# Designing a nanobody against the S4 domain of tyrosine-tRNA ligase

A lysine stands out at this site, offering both a positive charge and a long hydrocarbon stem to pack against. It sits on a strand beside a helix end in the target, the S4 RNA-binding domain of *Cereibacter sphaeroides* tyrosine-tRNA ligase.

Target sequence: LSVAHFLVAAGLVASGKEAKRLVAESGLRFNNEPVGDANAPVTAATVGEELKVSIGRKKHKLVRLS

Starting nanobody: QLQLQESGPGLVKPSETLSLTCTVSGGSIDSGGTIWGWIRQPPGKGLEWIGHIGDKGIYTYEPSLENRVTISVDTSKNQFSLKLSSVTAADTAVYYCAREDFFYDEEHRGQGTLVTVSS

Folding the sequences together gives this model.
Amino acid sequence: LSVAHFLVAAGLVASGKEAKRLVAESGLRFNNEPVGDANAPVTAATVGEELKVSIGRKKHKLVRLS
Amino acid sequence: QLQLQESGPGLVKPSETLSLTCTVSGGSIDSGGTIWGWIRQPPGKGLEWIGHIGDKGIYTYEPSLENRVTISVDTSKNQFSLKLSSVTAADTAVYYCAREDFFYDEEHRGQGTLVTVSS
């Protein structure tokens, strides 16, 4: 999955277009690290046991693959 | 017509695990493109989102619940479940299961079930 497709599949954004806008505006972090490429891959290793996804300064969600 | 029904114990002791099941009828939970989740309303407060099952087996949770939440699915029974561990009186609430629909900004909720955490 790409970053954009991952966010849609996780139910964190409504569309891939919204995901790409968020990345372009530097509003996305994985485990507090900025995400700069909406087309980068997200794998099981990226998520690990639990991934913290931050959207802007105050929206944070925890994500798991199981 | 889609219906969601919560079931599980209405009384849970502090430090134990709250466990609820949502039974879905009139639709399939694995049909794709739908998001199935849990929300709650503590007495005298607004709705609090707990977590949901997204597409492709991706689960998402509210961080303030400190990893106490596990959501699971049993597609053969058309059910999904909530476990909330280490409960305290603060976890007393009406719990709802729901289908979330991002596109129409609506959710279809069950009737809700009160869970009281008390000695």

All structures and binding changes here are computed, and none has been checked by experiment. Numbering is sequential along each chain, and residues belong to the binder unless marked as the target's.

Initially, CDR2 residues Y59 and Y61 pair their backbones with target R64 and L62, while framework E62 forms a salt bridge with that lysine, target K61.

## 1. G57A and F103V

Q: What happens with G57A in CDR2 and F103V in CDR3?

A: Predicted binding is improved, making this the running best. G57 only grazes the target, whereas A57 rests against target S66 and shares a backbone hydrogen bond with it. I71 also bonds to that serine. Neither residue at 103 holds a contact, but the swaps are not tested separately.

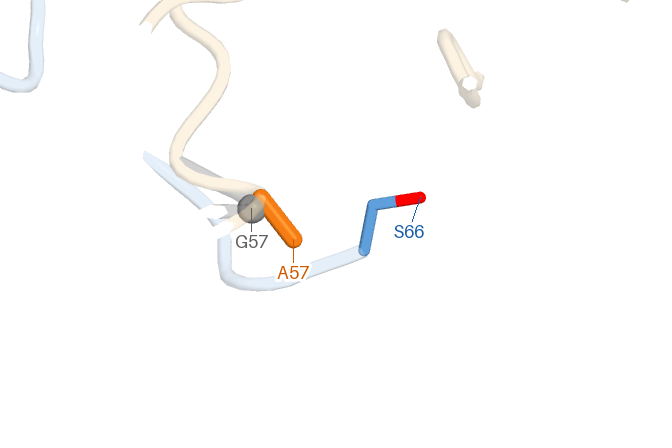
G57A beside target S66, with the old side chain gray, the new one orange and the target blue. Here and below, any dashes link polar atoms that lie close in one sampled model; the discussion ignores those that don't recur across predictions.

## 2. Y59V

Q: How does Y59V in CDR2 fare?

A: It underperforms in silico and is dropped. Valine keeps the backbone bond to target R64 but loses tyrosine's packing against target R64 and L65. New hydrogen bonds nearby apparently fail to compensate.

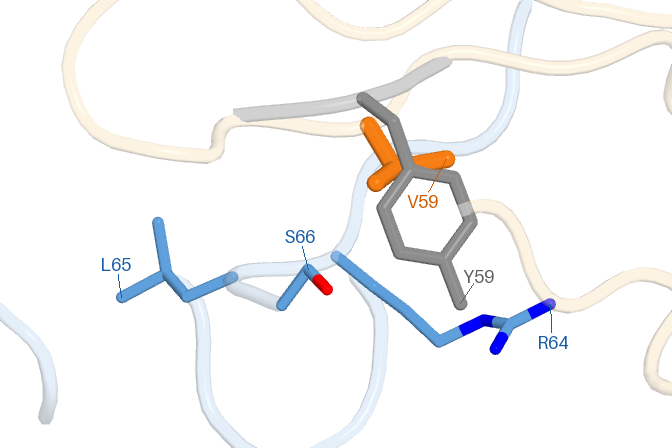
Y59V with target R64, L65 and S66.

## 3. I29V

Q: What does I29V in CDR1 do?

A: Predicted affinity is higher, and the swap is kept. Neither residue touches the target consistently, so the contacts leave this gain unexplained.

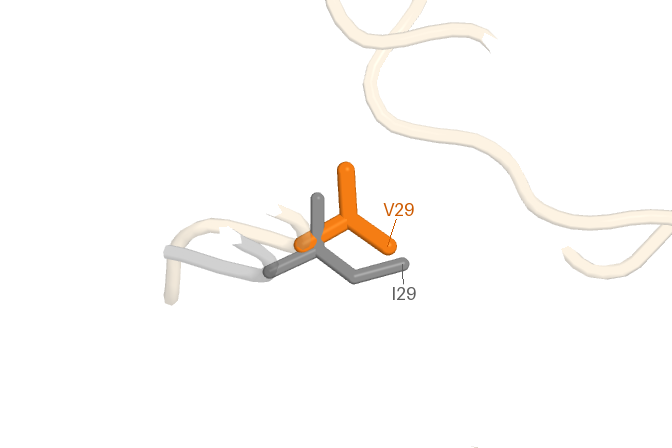
I29V, with no target residue close enough to draw.

## 4. D55N

Q: What if D55N removes a charge from CDR2?

A: Predicted binding is greatly reduced, so D55 stays. Both residues lie against target A9 and bond to its backbone. The charge may matter, though the contacts do not show how.

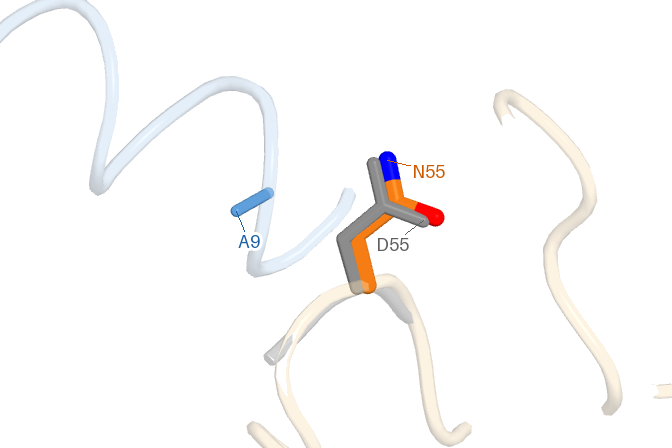
D55N beside target A9.

## 5. A57Y and I58M

Q: How do A57Y and I58M work together in CDR2?

A: The pair is disfavored by the calculation and discarded. Y57 retains the backbone bond to target S66 but loses alanine's packing. M58 reaches beyond target F6 and A10 to A9 and L65, so wider contact need not mean a better fit.

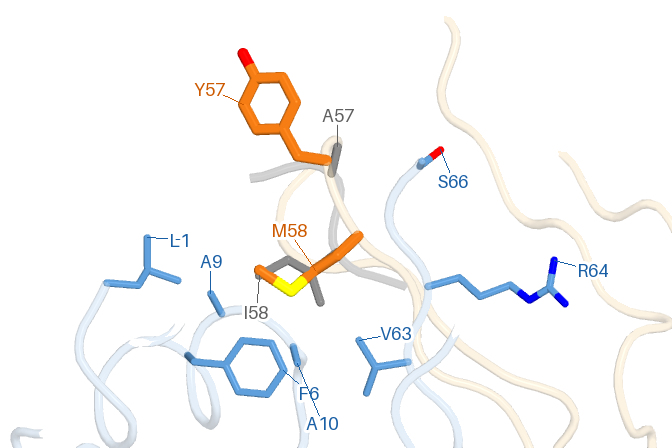
I58M and A57Y with target residues including F6, A10 and S66.

## 6. F102E

Q: What follows from F102E in CDR3?

A: The predicted effect is negative, and the running best stands. Phenylalanine covers target L12, V13 and A14, while glutamate finds no lasting contact. A charge probably suits this nonpolar loop poorly.

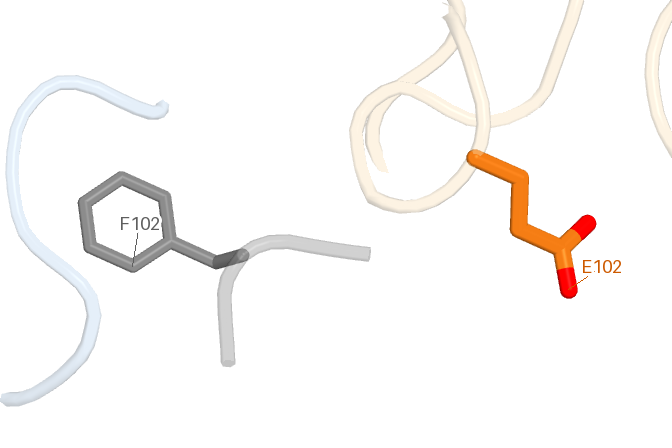
F102E, with the old binder overlaid on the new pose and no target residue near enough to draw.

## 7. I58V

Q: What if I58V trims one carbon from CDR2?

A: Predicted affinity is much lower, so I58 remains. Valine still touches target F6 and A10 and adds A9. No lost contact explains the drop, though isoleucine may fill the space against the helix more snugly.

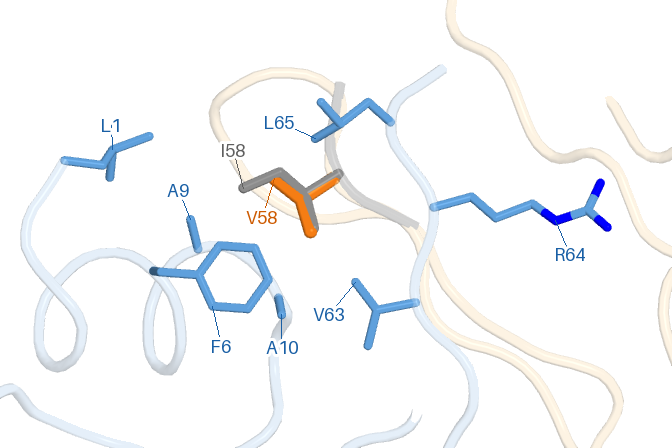
I58V with target residues including F6, A9 and A10.

## 8. Y61E

Q: How does CDR2 respond to Y61E?

A: The variant underperforms badly in silico and is rejected. Y61 nestles against target E50, L62 and R64, hydrogen bonding to E50 and the L62 backbone. With glutamate, the binder cannot be placed reliably. Losing the ring and bringing like charge toward target E50 are plausible causes.

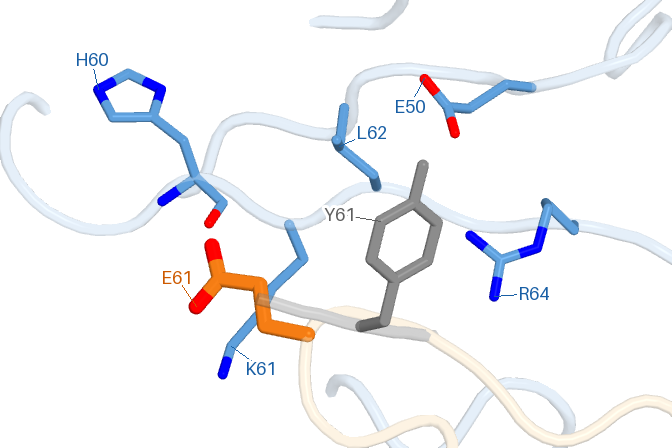
Y61E with target residues including E50, L62 and R64.

## 9. I35N

Q: What comes of making CDR1 more polar with I35N?

A: This variant outperforms the running best in silico and replaces it. Isoleucine sits against target G11, while asparagine only skims target A9, A10 and G11. V103 now reaches that glycine, so the benefit may be indirect.

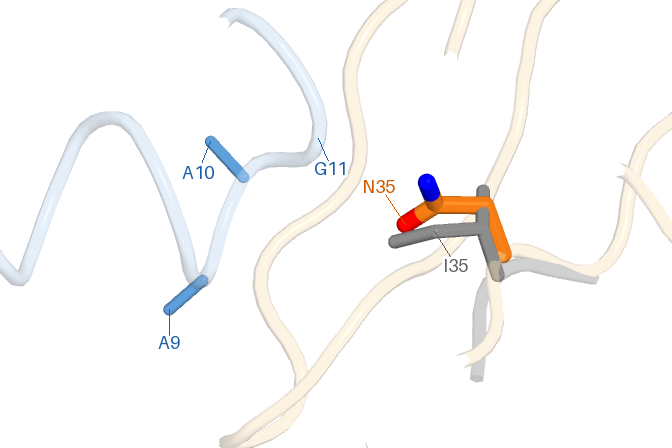
I35N with target A9, A10 and G11.

## 10. N35Y, K56L, A57Y and Y59H

Q: What about N35Y in CDR1 with K56L, A57Y and Y59H in CDR2?

A: Predicted binding is sharply reduced, and none is kept. Y35 bonds to the target V8 backbone, while L56 and Y57 preserve existing contacts. H59 loses packing against target R64 and L65, echoing Y59V, and I71 and V103 lose contacts too. No single swap can be blamed.

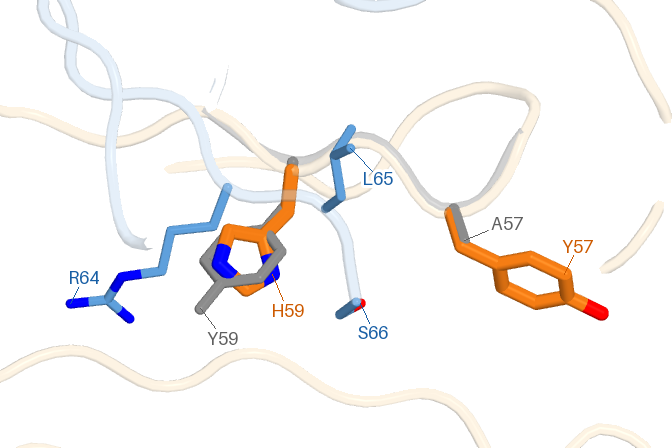
Y59H and A57Y with target R64, L65 and S66.

## 11. N35H

Q: How does N35H alone fare in CDR1?

A: The calculation strongly disfavors it, so N35 stays. Histidine settles against target G11, but V103 leaves that residue, Y61 stops packing against target E50, and I71 loses its bond to target S66. The swap may disturb the wider interface.

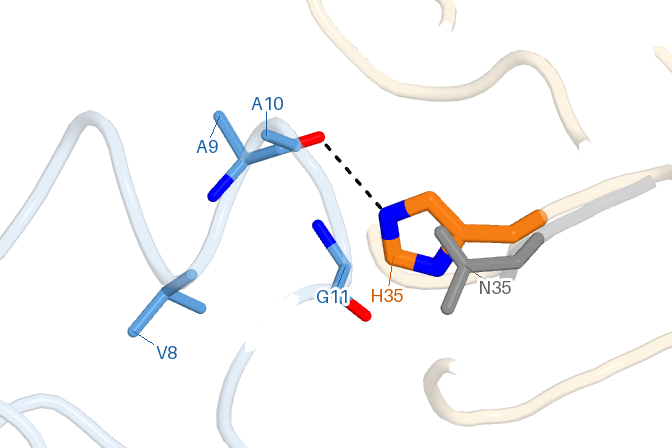
N35H with target V8, A9, A10 and G11.

## 12. N35F, T60V, F102S and E107D

Q: What results from N35F in CDR1, T60V in CDR2, and F102S and E107D in CDR3?

A: Predicted affinity is higher, and all four carry forward. F35 lies against target G11. V60 gives up threonine's hydrogen bond to the target A10 backbone and packs against target A10, K61 and V63, whose hydrocarbon surfaces plausibly suit valine. Positions 102 and 107 lack stable contacts both before and after. V69 gains a hydrogen bond while A57 and Y61 lose theirs to target S66 and E50, and the credit cannot be apportioned.

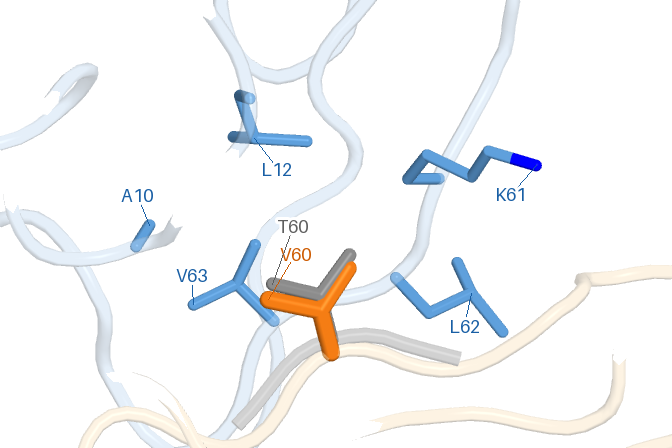
T60V with target residues including A10, K61 and V63.

## 13. D55W and V60L

Q: What if D55W and V60L add bulk to CDR2?

A: The predicted effect is strongly negative, and both are dropped. D55 and V60 sit against the target helix end, but the variant has no dependable binding arrangement. Crowding at either position could be responsible.

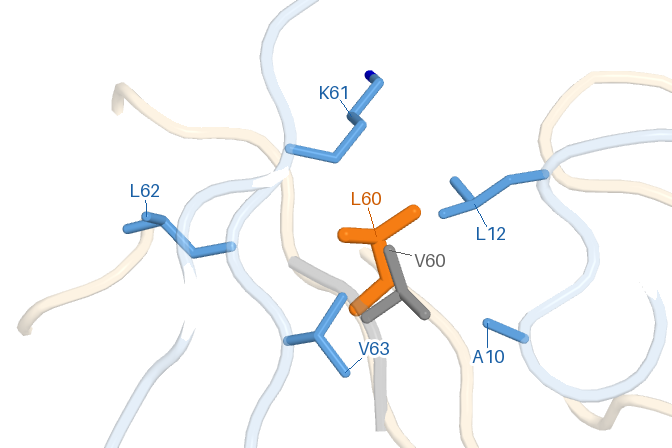
V60L with target residues including A10, K61 and V63.

## 14. G54A, D55P, Y61L and V103T

Q: How do G54A, D55P and Y61L in CDR2 combine with V103T in CDR3?

A: Predicted binding is reduced, leaving the running best in place. A54 gains packing against target A10, and L61 retains tyrosine's contacts. Proline, which has no backbone NH, loses the bond to target A9, while T103 lets go of target L12 and V13. Either loss may contribute.

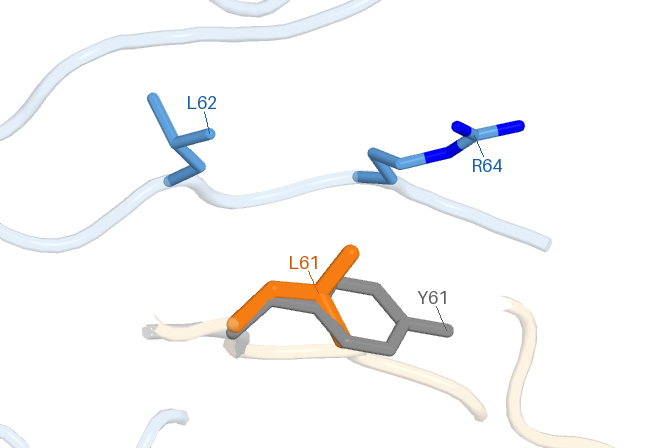
Y61L with target L62 and R64.

## 15. V103F

Q: What does restoring phenylalanine to CDR3 with V103F do?

A: Predicted binding is essentially unchanged, and V103 stays. Both residues touch target L12 and V13, but the larger ring gives up target A14.

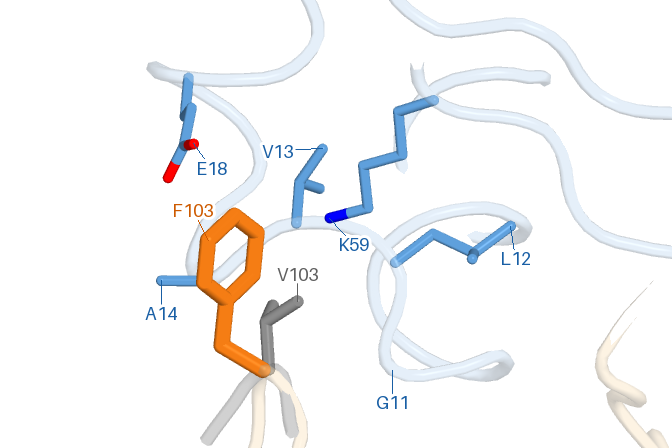
V103F with target residues including L12, V13 and A14.

## 16. I58Y and Y104S

Q: What happens with I58Y in CDR2 and Y104S in CDR3?

A: Predicted affinity is far lower, so neither is adopted. Y58 adds target L1, V63 and L65 to isoleucine's contacts, while S104 loses tyrosine's packing against target K61. An oversized ring at 58 or a less covered lysine could explain it.

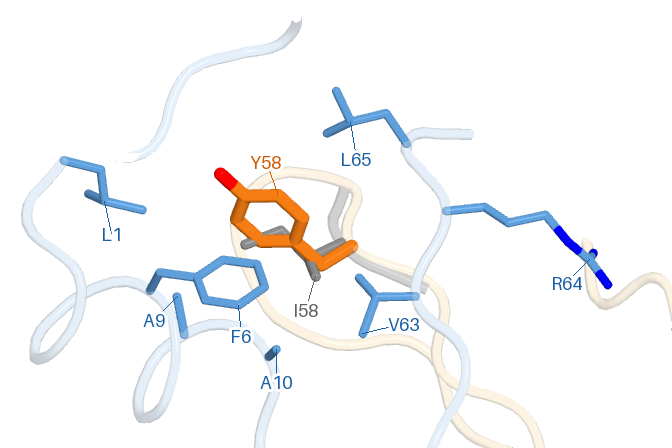
I58Y with target residues including L1, F6, V63 and L65.

## 17. A57L

Q: How does A57L in CDR2 compare?

A: It performs about equally in silico, and A57 is retained. Both residues merely brush target R64 and L65, suggesting that this side chain matters little here.

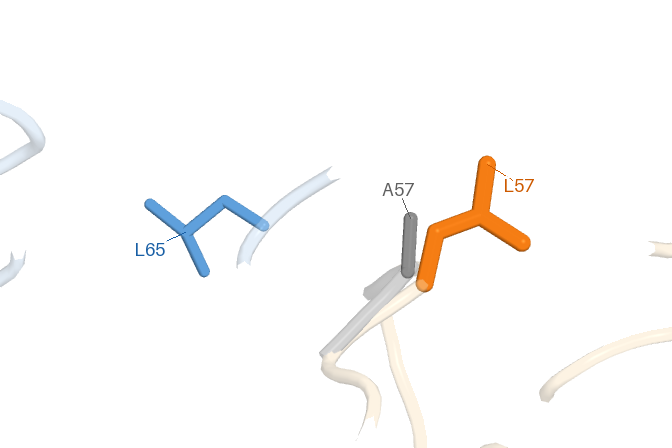
A57L beside target L65.

## 18. V103S

Q: What does V103S do in CDR3?

A: The predicted effect is roughly neutral, and V103 remains. Serine loses valine's contacts with target L12, V13 and A14, so that packing appears dispensable.

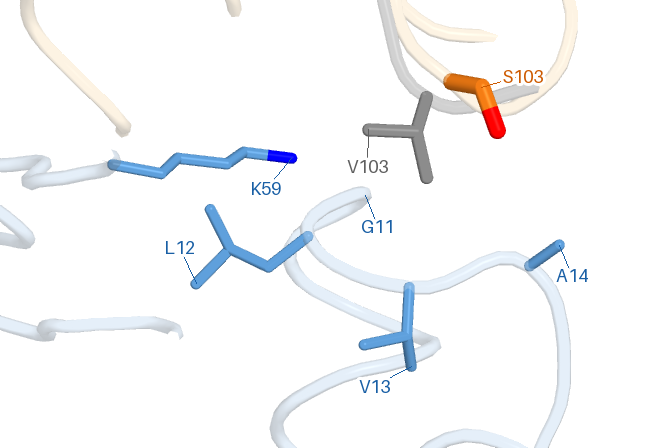
V103S with target residues including L12, V13 and A14.

## What the predictions favor

Variant 12 is the overall best, with predicted binding greatly improved over the start. It carries I29V, I35F, G57A, T60V, F102S, F103V and E107D.

Final sequence: QLQLQESGPGLVKPSETLSLTCTVSGGSVDSGGTFWGWIRQPPGKGLEWIGHIGDKAIYVYEPSLENRVTISVDTSKNQFSLKLSSVTAADTAVYYCAREDSVYDEDHRGQGTLVTVSS

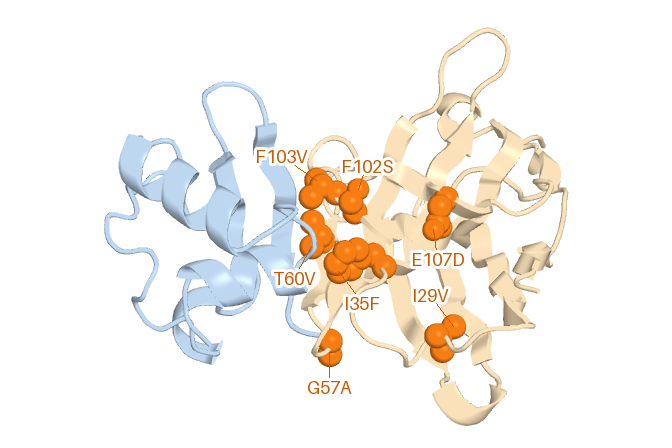
The final complex, with the target pale blue, the binder pale orange and side chains changed from the start as orange spheres.

The predictions favor an interface carried by CDR2, pairing its backbone with target A9, L62 and R64. They prefer aspartate at 55, isoleucine at 58 against the helix, and tyrosines at 59 and 61 along the strand. Threonine or valine fits at 60, while W49, E62, P63 and Y104 surround target K61.

Elsewhere, valine is favored at 29, position 103 accepts varied side chains, and position 35 is sensitive without following a simple rule. The calculations argue against shortening 58 or 59, neutralizing 55, placing glutamate at 61 or 102, and enlarging 55 and 60 together.